Minibinder design against a Poribacteria aldoketomutase

A tryptophan in a surface loop marks this site on aldoketomutase from a Poribacteria bacterium. Around it lie phenylalanine and methionine side chains and several acidic residues. Every structure and binding effect here is computed, not measured.

Target sequence, possibly one domain of the protein: MAVFLHTRVRVSDLDNSINWYCDHLGFKVKSRSDKSPAGNQIVHLELPGNAHTLELTYSPDYDLQVQEDLMHFAIGVPDLVEFCDVLEKAGLEIWPDEWRKQFTTGGMKMAFITDPDGYEVELLERKDAAGDQLDVLKES

Starting design, a 66-residue minibinder: SSPQMQLLKWLYFAEVQFMHSEKANEELEQRIAELSRKVNKMIAENDFSQAQTVIDELKEVIKKLQ

Predicted structure:
Amino acid sequence: MAVFLHTRVRVSDLDNSINWYCDHLGFKVKSRSDKSPAGNQIVHLELPGNAHTLELTYSPDYDLQVQEDLMHFAIGVPDLVEFCDVLEKAGLEIWPDEWRKQFTTGGMKMAFITDPDGYEVELLERKDAAGDQLDVLKES
Amino acid sequence: SSPQMQLLKWLYFAEVQFMHSEKANEELEQRIAELSRKVNKMIAENDFSQAQTVIDELKEVIKKLQ
């Protein structure tokens, strides 16, 4: 049986990315290493209740180019409008324009934000099928 | 660019709603496929003059899927 252990992305400014994910999405630093023979700095970020980590890698001489619409992460939140209101007050742009109006009658609420390097993060509303709580710590 | 990202995200929303909607049908499937081709053409030609029109059409499809 396989286990999906982490997703790794390159970043242009390690501390800036650490702060961005921790401040806006609730990640915590799990581990940090600068022991790579190639001079890479590596951080694993974790969301509480999730075994899978986000690995951030900084390499001093790497010219990072992040292509739009190539990949994204998805993070479930219990109240998407409330969560995005907080993010907007913190200065983040939420994609696409007028997404709030689109889901007034139904559908799966969803939106996107973009991290400091251009990695796209999908935000999905996850009201537990049995209730109103975000169930990232429970089987869904 | 901003127009490209708006088009791509609205197209993605339409596809996600289609895949999860009990109201999905062949007409809406063909409509999304047509709009996808228009988005791809706009990107390839770097011509977003019709972007808002296509976005409005995508929003109408999403509403029908709700």

The tryptophan is W95. All residues cited from 68 upward are the target's; those from 1 to 66 are the binder's. The binder lays helix 1 across the site, while helix 3 and the C-terminus reach Q102. Each round modifies the incumbent, the best design so far.

Round 1 makes N25T+Q50K, at loop positions with no lasting target contact. After these substitutions, the binder is predicted to hold on about as tightly as before. Neither new residue engages the target, and the start remains the incumbent.

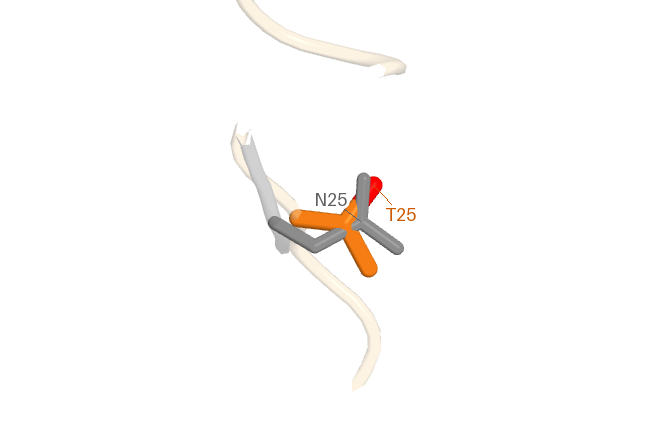
N25T, with no target residue near enough to draw; close-ups show old side chains gray, new ones orange and target residues blue. The close-ups each come from a single predicted structure, whose polar contacts are dashed; the text goes by what most predictions agree on, which may be fewer bonds.

Round 2 makes Q6F+Y12I+F13Y in helix 1. Q6 hydrogen-bonds to D97, Y12 to E122, and F13 sits against P96, F103, M110 and F112. Relative to the incumbent, the combination sharply lowers predicted affinity. No reliable binding mode emerges, so the loss cannot be traced to one substitution.

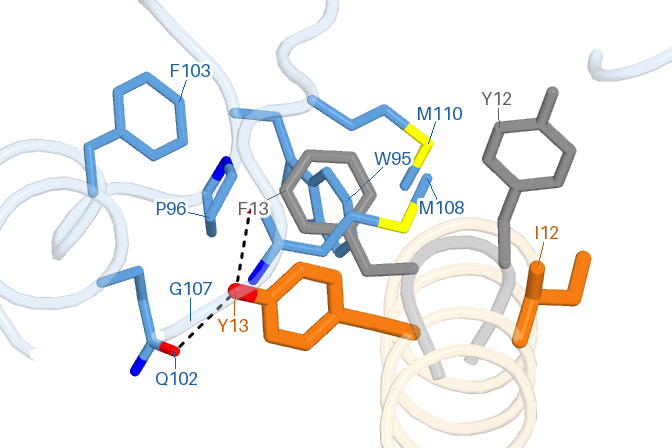
F13Y and Y12I near target W95, F103 and M110.

Round 3 makes F13G+Q66N. F13 covers that hydrophobic patch, and terminal Q66 hydrogen-bonds to Q102, T105 and G106. With both in place, predicted binding falls. The pose is uncertain, but glycine removes the ring and favors helices poorly, either of which could contribute.

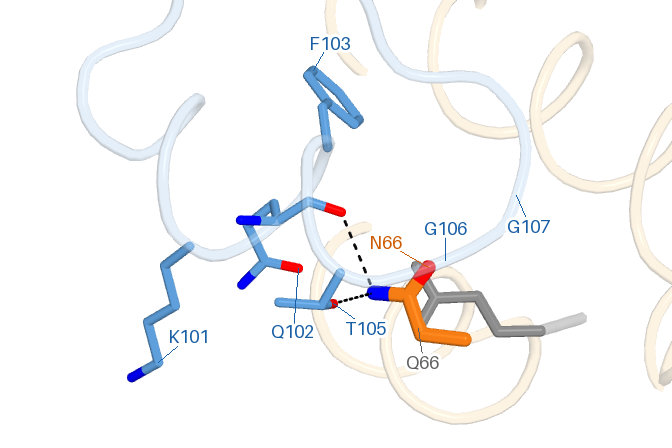
Q66N near target Q102, T105 and G106.

Round 4 makes Q4K+E26P+K64E. Q4 in helix 1 grazes E68; E26 in helix 2 and K64 in helix 3 have no steady partner. The prediction flags a large affinity gain, and this becomes the incumbent. K4 forms a salt bridge with D69, and the binder shifts so that S1 hydrogen-bonds to E120, S2 to E68 and Q6 to W95. Positive charge beside the acidic loop is a plausible cause, though P26 and E64 may help indirectly.

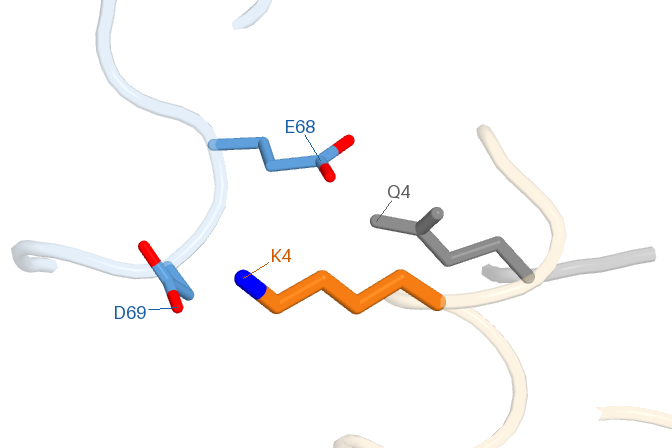
Q4K near target E68 and D69.

Round 5 makes Q6P+L8S+Q66F. Q6 bonds to W95, L8 rests on D69, and Q66 lies against G106 and G107. Afterward, the modelled hold is looser than the incumbent's. S8 hydrogen-bonds to D69 and F66 meets T105 and G107, but P6 loses the target. Proline may also distort helix 1.

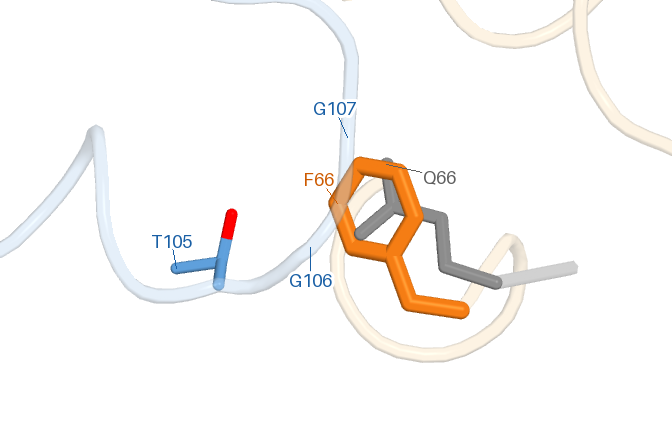
Q66F near target T105, G106 and G107.

Round 6 makes K9M+H20L in helix 1. K9 lies against W95 and F112 and pairs its charge with E120; H20 touches M108. Against the incumbent, the pair greatly lowers computed affinity. Both replacements give up polar groups, but with no dependable pose the cause stays open.

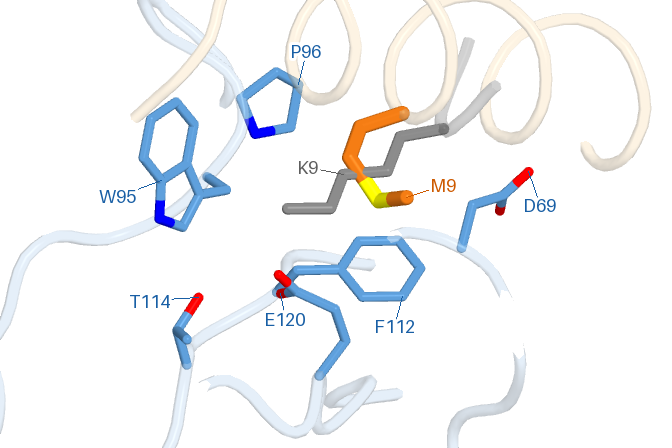
K9M near target W95, F112 and E120.

Round 7 makes S2N+Y12L. S2, near the N-terminus, bonds to E68, while Y12 contacts H72, M110 and F112 and bonds to E122. With these in place, expected binding drops. N2 keeps its bond, whereas L12 retains only M110 and F112. Losing the large aromatic ring is the likelier cost.

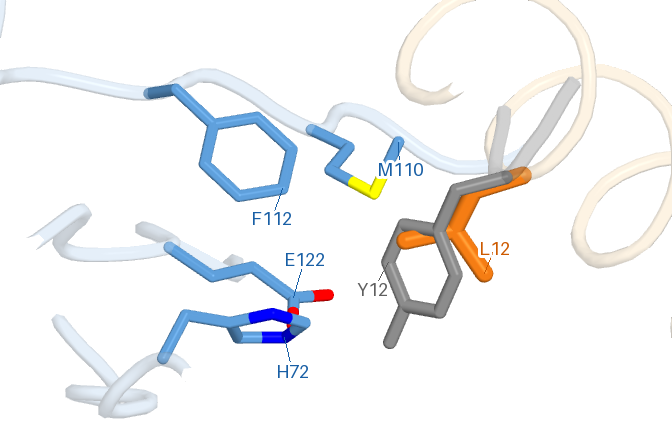
Y12L near target H72, M110, F112 and E122.

Round 8 makes K9A+Y12W+K59M, replacing the partners of E120 and E122 and a helix 3 lysine now clear of the target. The prediction suggests little effect on affinity, and the incumbent stays. The binder shifts: A9 meets W95, P96 and F112, W12 touches F112, and M59 brushes E98. Neither the K9 salt bridge nor the Y12 hydrogen bond appears indispensable, perhaps because the new pose compensates.

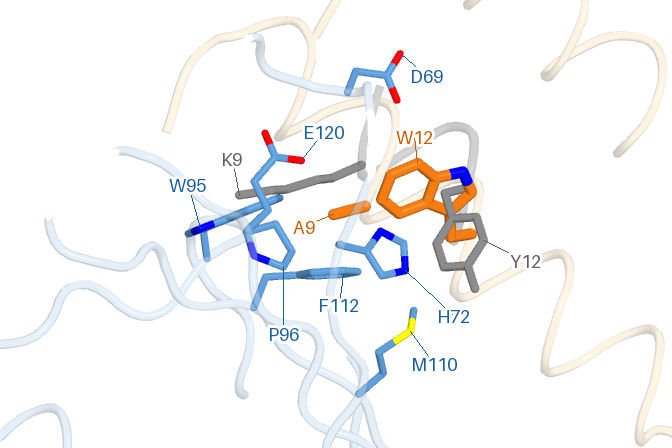
K9A and Y12W near target W95, F112 and E120.

Round 9 makes K4R+L8E, both at residues that contact D69. After this pair, the binder is predicted to grip more tightly, and it becomes the incumbent. R4 trades the salt bridge for packing against E68 and a hydrogen bond to its backbone. M5, E8, K9 and Y12 all now reach L70. This added nonpolar contact may explain the gain, since glutamate's charge is an unlikely match for D69.

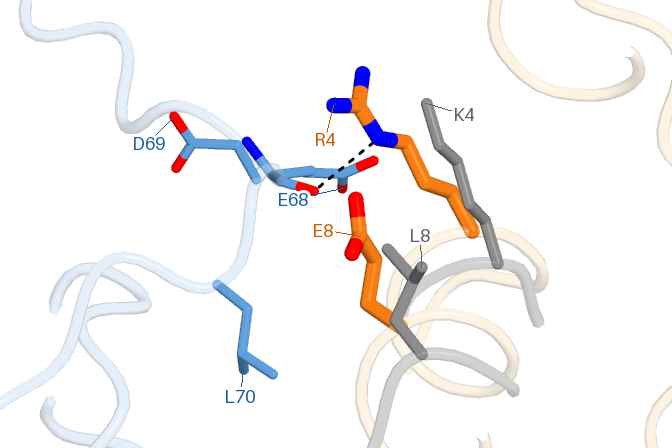
L8E and K4R near target E68, D69 and L70.

Round 10 makes K9F+F13Y. K9 touches L70, W95, F112 and E120; F13 now sits on W95 and M110. With the incumbent as baseline, the pair reduces predicted affinity. F9 keeps those neighbors without the salt bridge, and Y13 adds Q102. A bulky ring beside E120 or a hydroxyl in the hydrophobic patch could be responsible.

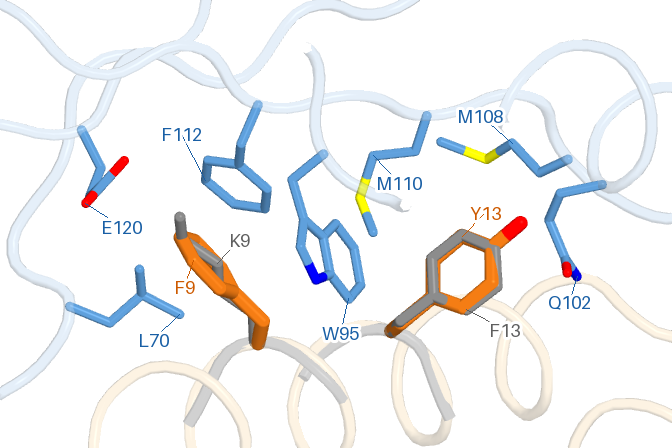
K9F and F13Y near target W95, M110, F112 and E120.

Round 11 makes Q6H+F13R, at two residues that meet W95. With both in place, modelled binding falls steeply. No trustworthy pose results. Arginine probably suits the nonpolar surface of W95 and M110 poorly, though H6 may share the blame.

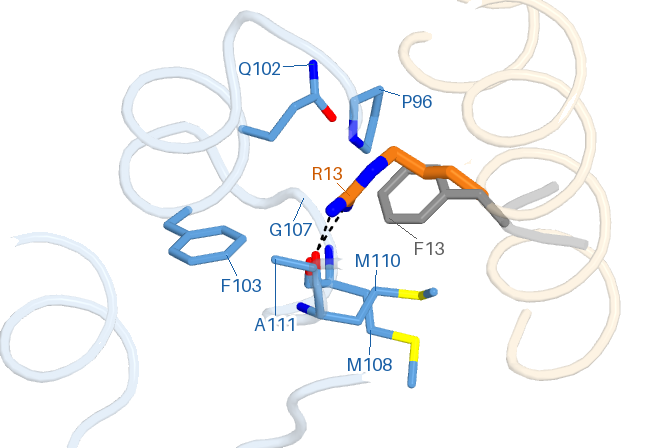
F13R near target P96, F103 and M110.

Round 12 makes R4Q+Q17T in helix 1. R4 engages E68 and Q17 engages M108, each through packing and a hydrogen bond to the backbone. The prediction flags an affinity loss. Q4 preserves the E68 contacts, but the shorter T17 only skims M108. Both that lost reach and the missing positive charge could matter.

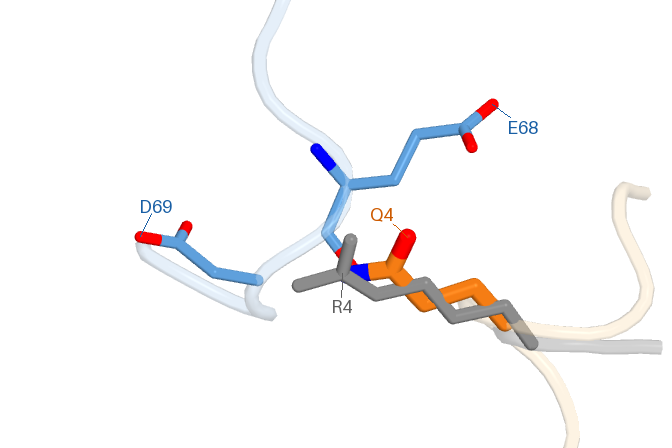
R4Q near target E68 and D69.

Round 13 makes M5H+I62S. M5 in helix 1 nestles against E68, L70 and E120, and I62 in helix 3 grazes Q102. Afterward, the predicted hold is far looser. H5 hydrogen-bonds to E120 but leaves L70, R4 loses its bond to E68, and S62 makes no lasting contact. Methionine's flexible, nonpolar chain may fit better, and serine may weaken the binder's own packing.

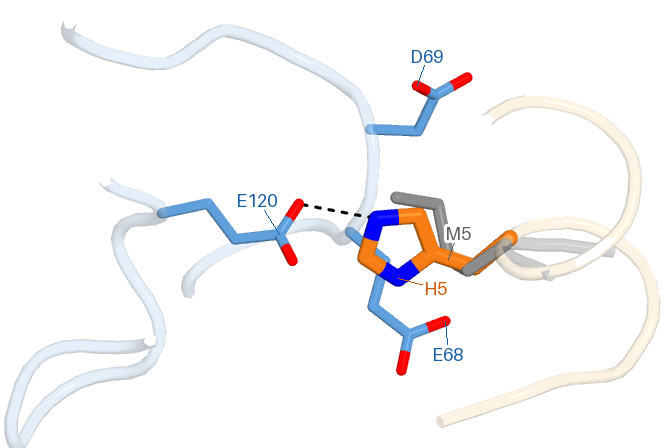
M5H near target E68, D69 and E120, with the old binder laid onto the new pose.

Round 14 makes E8L+Q66M. E8 lies against D69 and L70, and Q66 hydrogen-bonds to Q102 and T105. Against the incumbent, the pair raises computed affinity and is carried forward. L8 keeps the same neighbors, R4 gains a salt bridge with D69, and M66 rests on Q102. Restoring leucine plausibly relieves repulsion from D69, although methionine may contribute too.

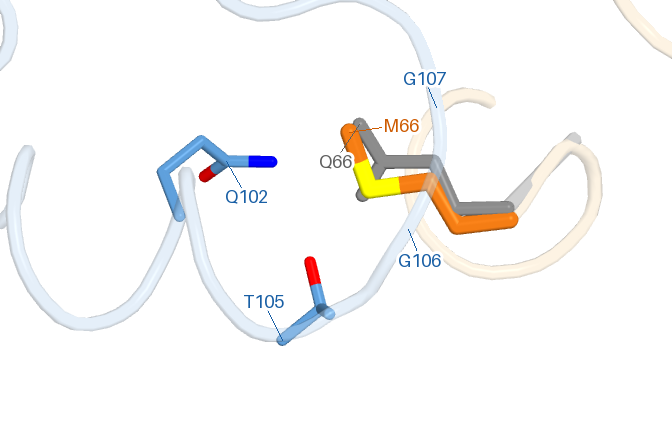
Q66M near target Q102, T105 and G106.

Round 15 makes R4K+I55V+M66Q. R4 engages E68 and D69, I55 in helix 3 has no target partner, and M66 touches Q102. With all three in place, predicted binding declines. Q66 hydrogen-bonds to T105 and G106, but K4 keeps only its salt bridge, and M5, L8 and K9 lose L70. The new bonds apparently do not repay that loss.

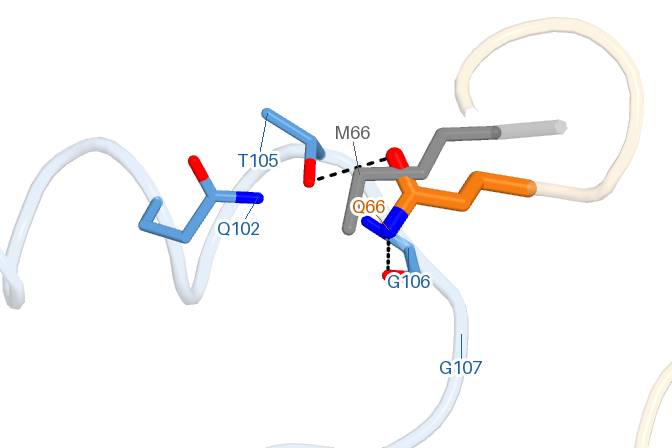
M66Q near target Q102, T105 and G106.

Round 16 makes R4K+I55V alone, again replacing the partner of E68 and D69 and the noncontacting isoleucine. The prediction indicates essentially unchanged affinity, and the incumbent stands. K4 holds E68 without the salt bridge, and V55 stays off the target. This points to M66Q as the cost in round 15.

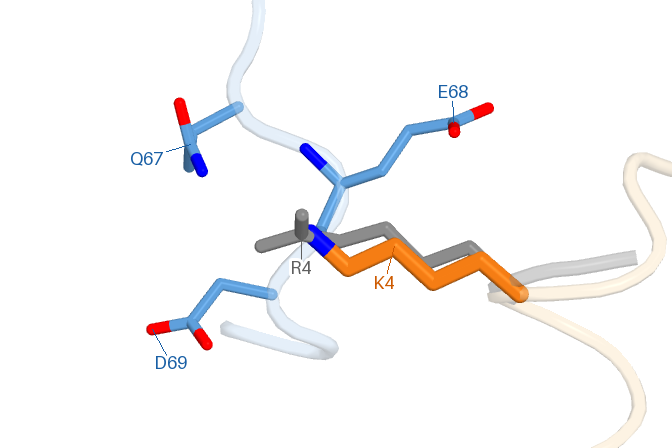
R4K near target Q67, E68 and D69.

The best design is that of round 14. It differs from the start by Q4R+E26P+K64E+Q66M and is predicted to bind far better, with a confidently modelled interface.

Final sequence: SSPRMQLLKWLYFAEVQFMHSEKANPELEQRIAELSRKVNKMIAENDFSQAQTVIDELKEVIKELM

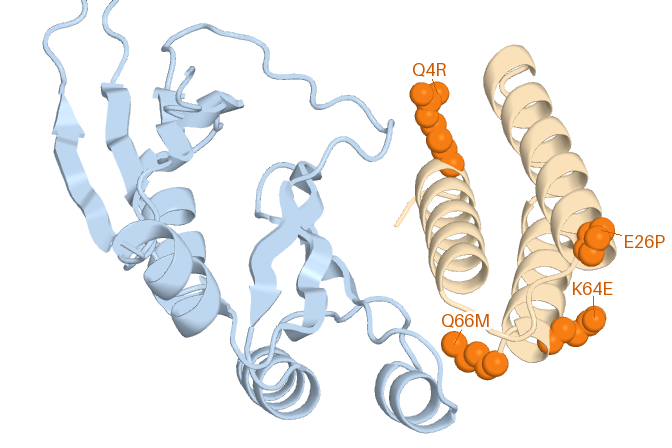
The final complex, target pale blue and binder pale orange, with side chains that differ from the start as orange spheres.

The predictions favor a binder whose first helix carries the interface. Position 4 suits arginine or lysine beside E68 and D69, and nonpolar M5 and L8 cover L70. K9 spans W95 and F112 to reach E120, while Y12 packs against H72, M110 and F112 and bonds to E122; alanine and tryptophan are tolerated there together, with K59M and a shifted pose. Phenylalanine at 13 suits W95 and M110, and glutamines at 6 and 17 reach W95 and the M108 backbone. At position 66, methionine against Q102 is favored over glutamine despite giving up hydrogen bonds.

The predictions argue against replacing F13, putting smaller aliphatic residues at 12 or large hydrophobic ones at 9, shortening Q17, introducing proline at 6, and making 5 and 62 polar. These cautions all come from combined substitutions, so each is provisional. P26 and E64 accompany a large predicted gain without steady target contact, and their individual value remains unknown.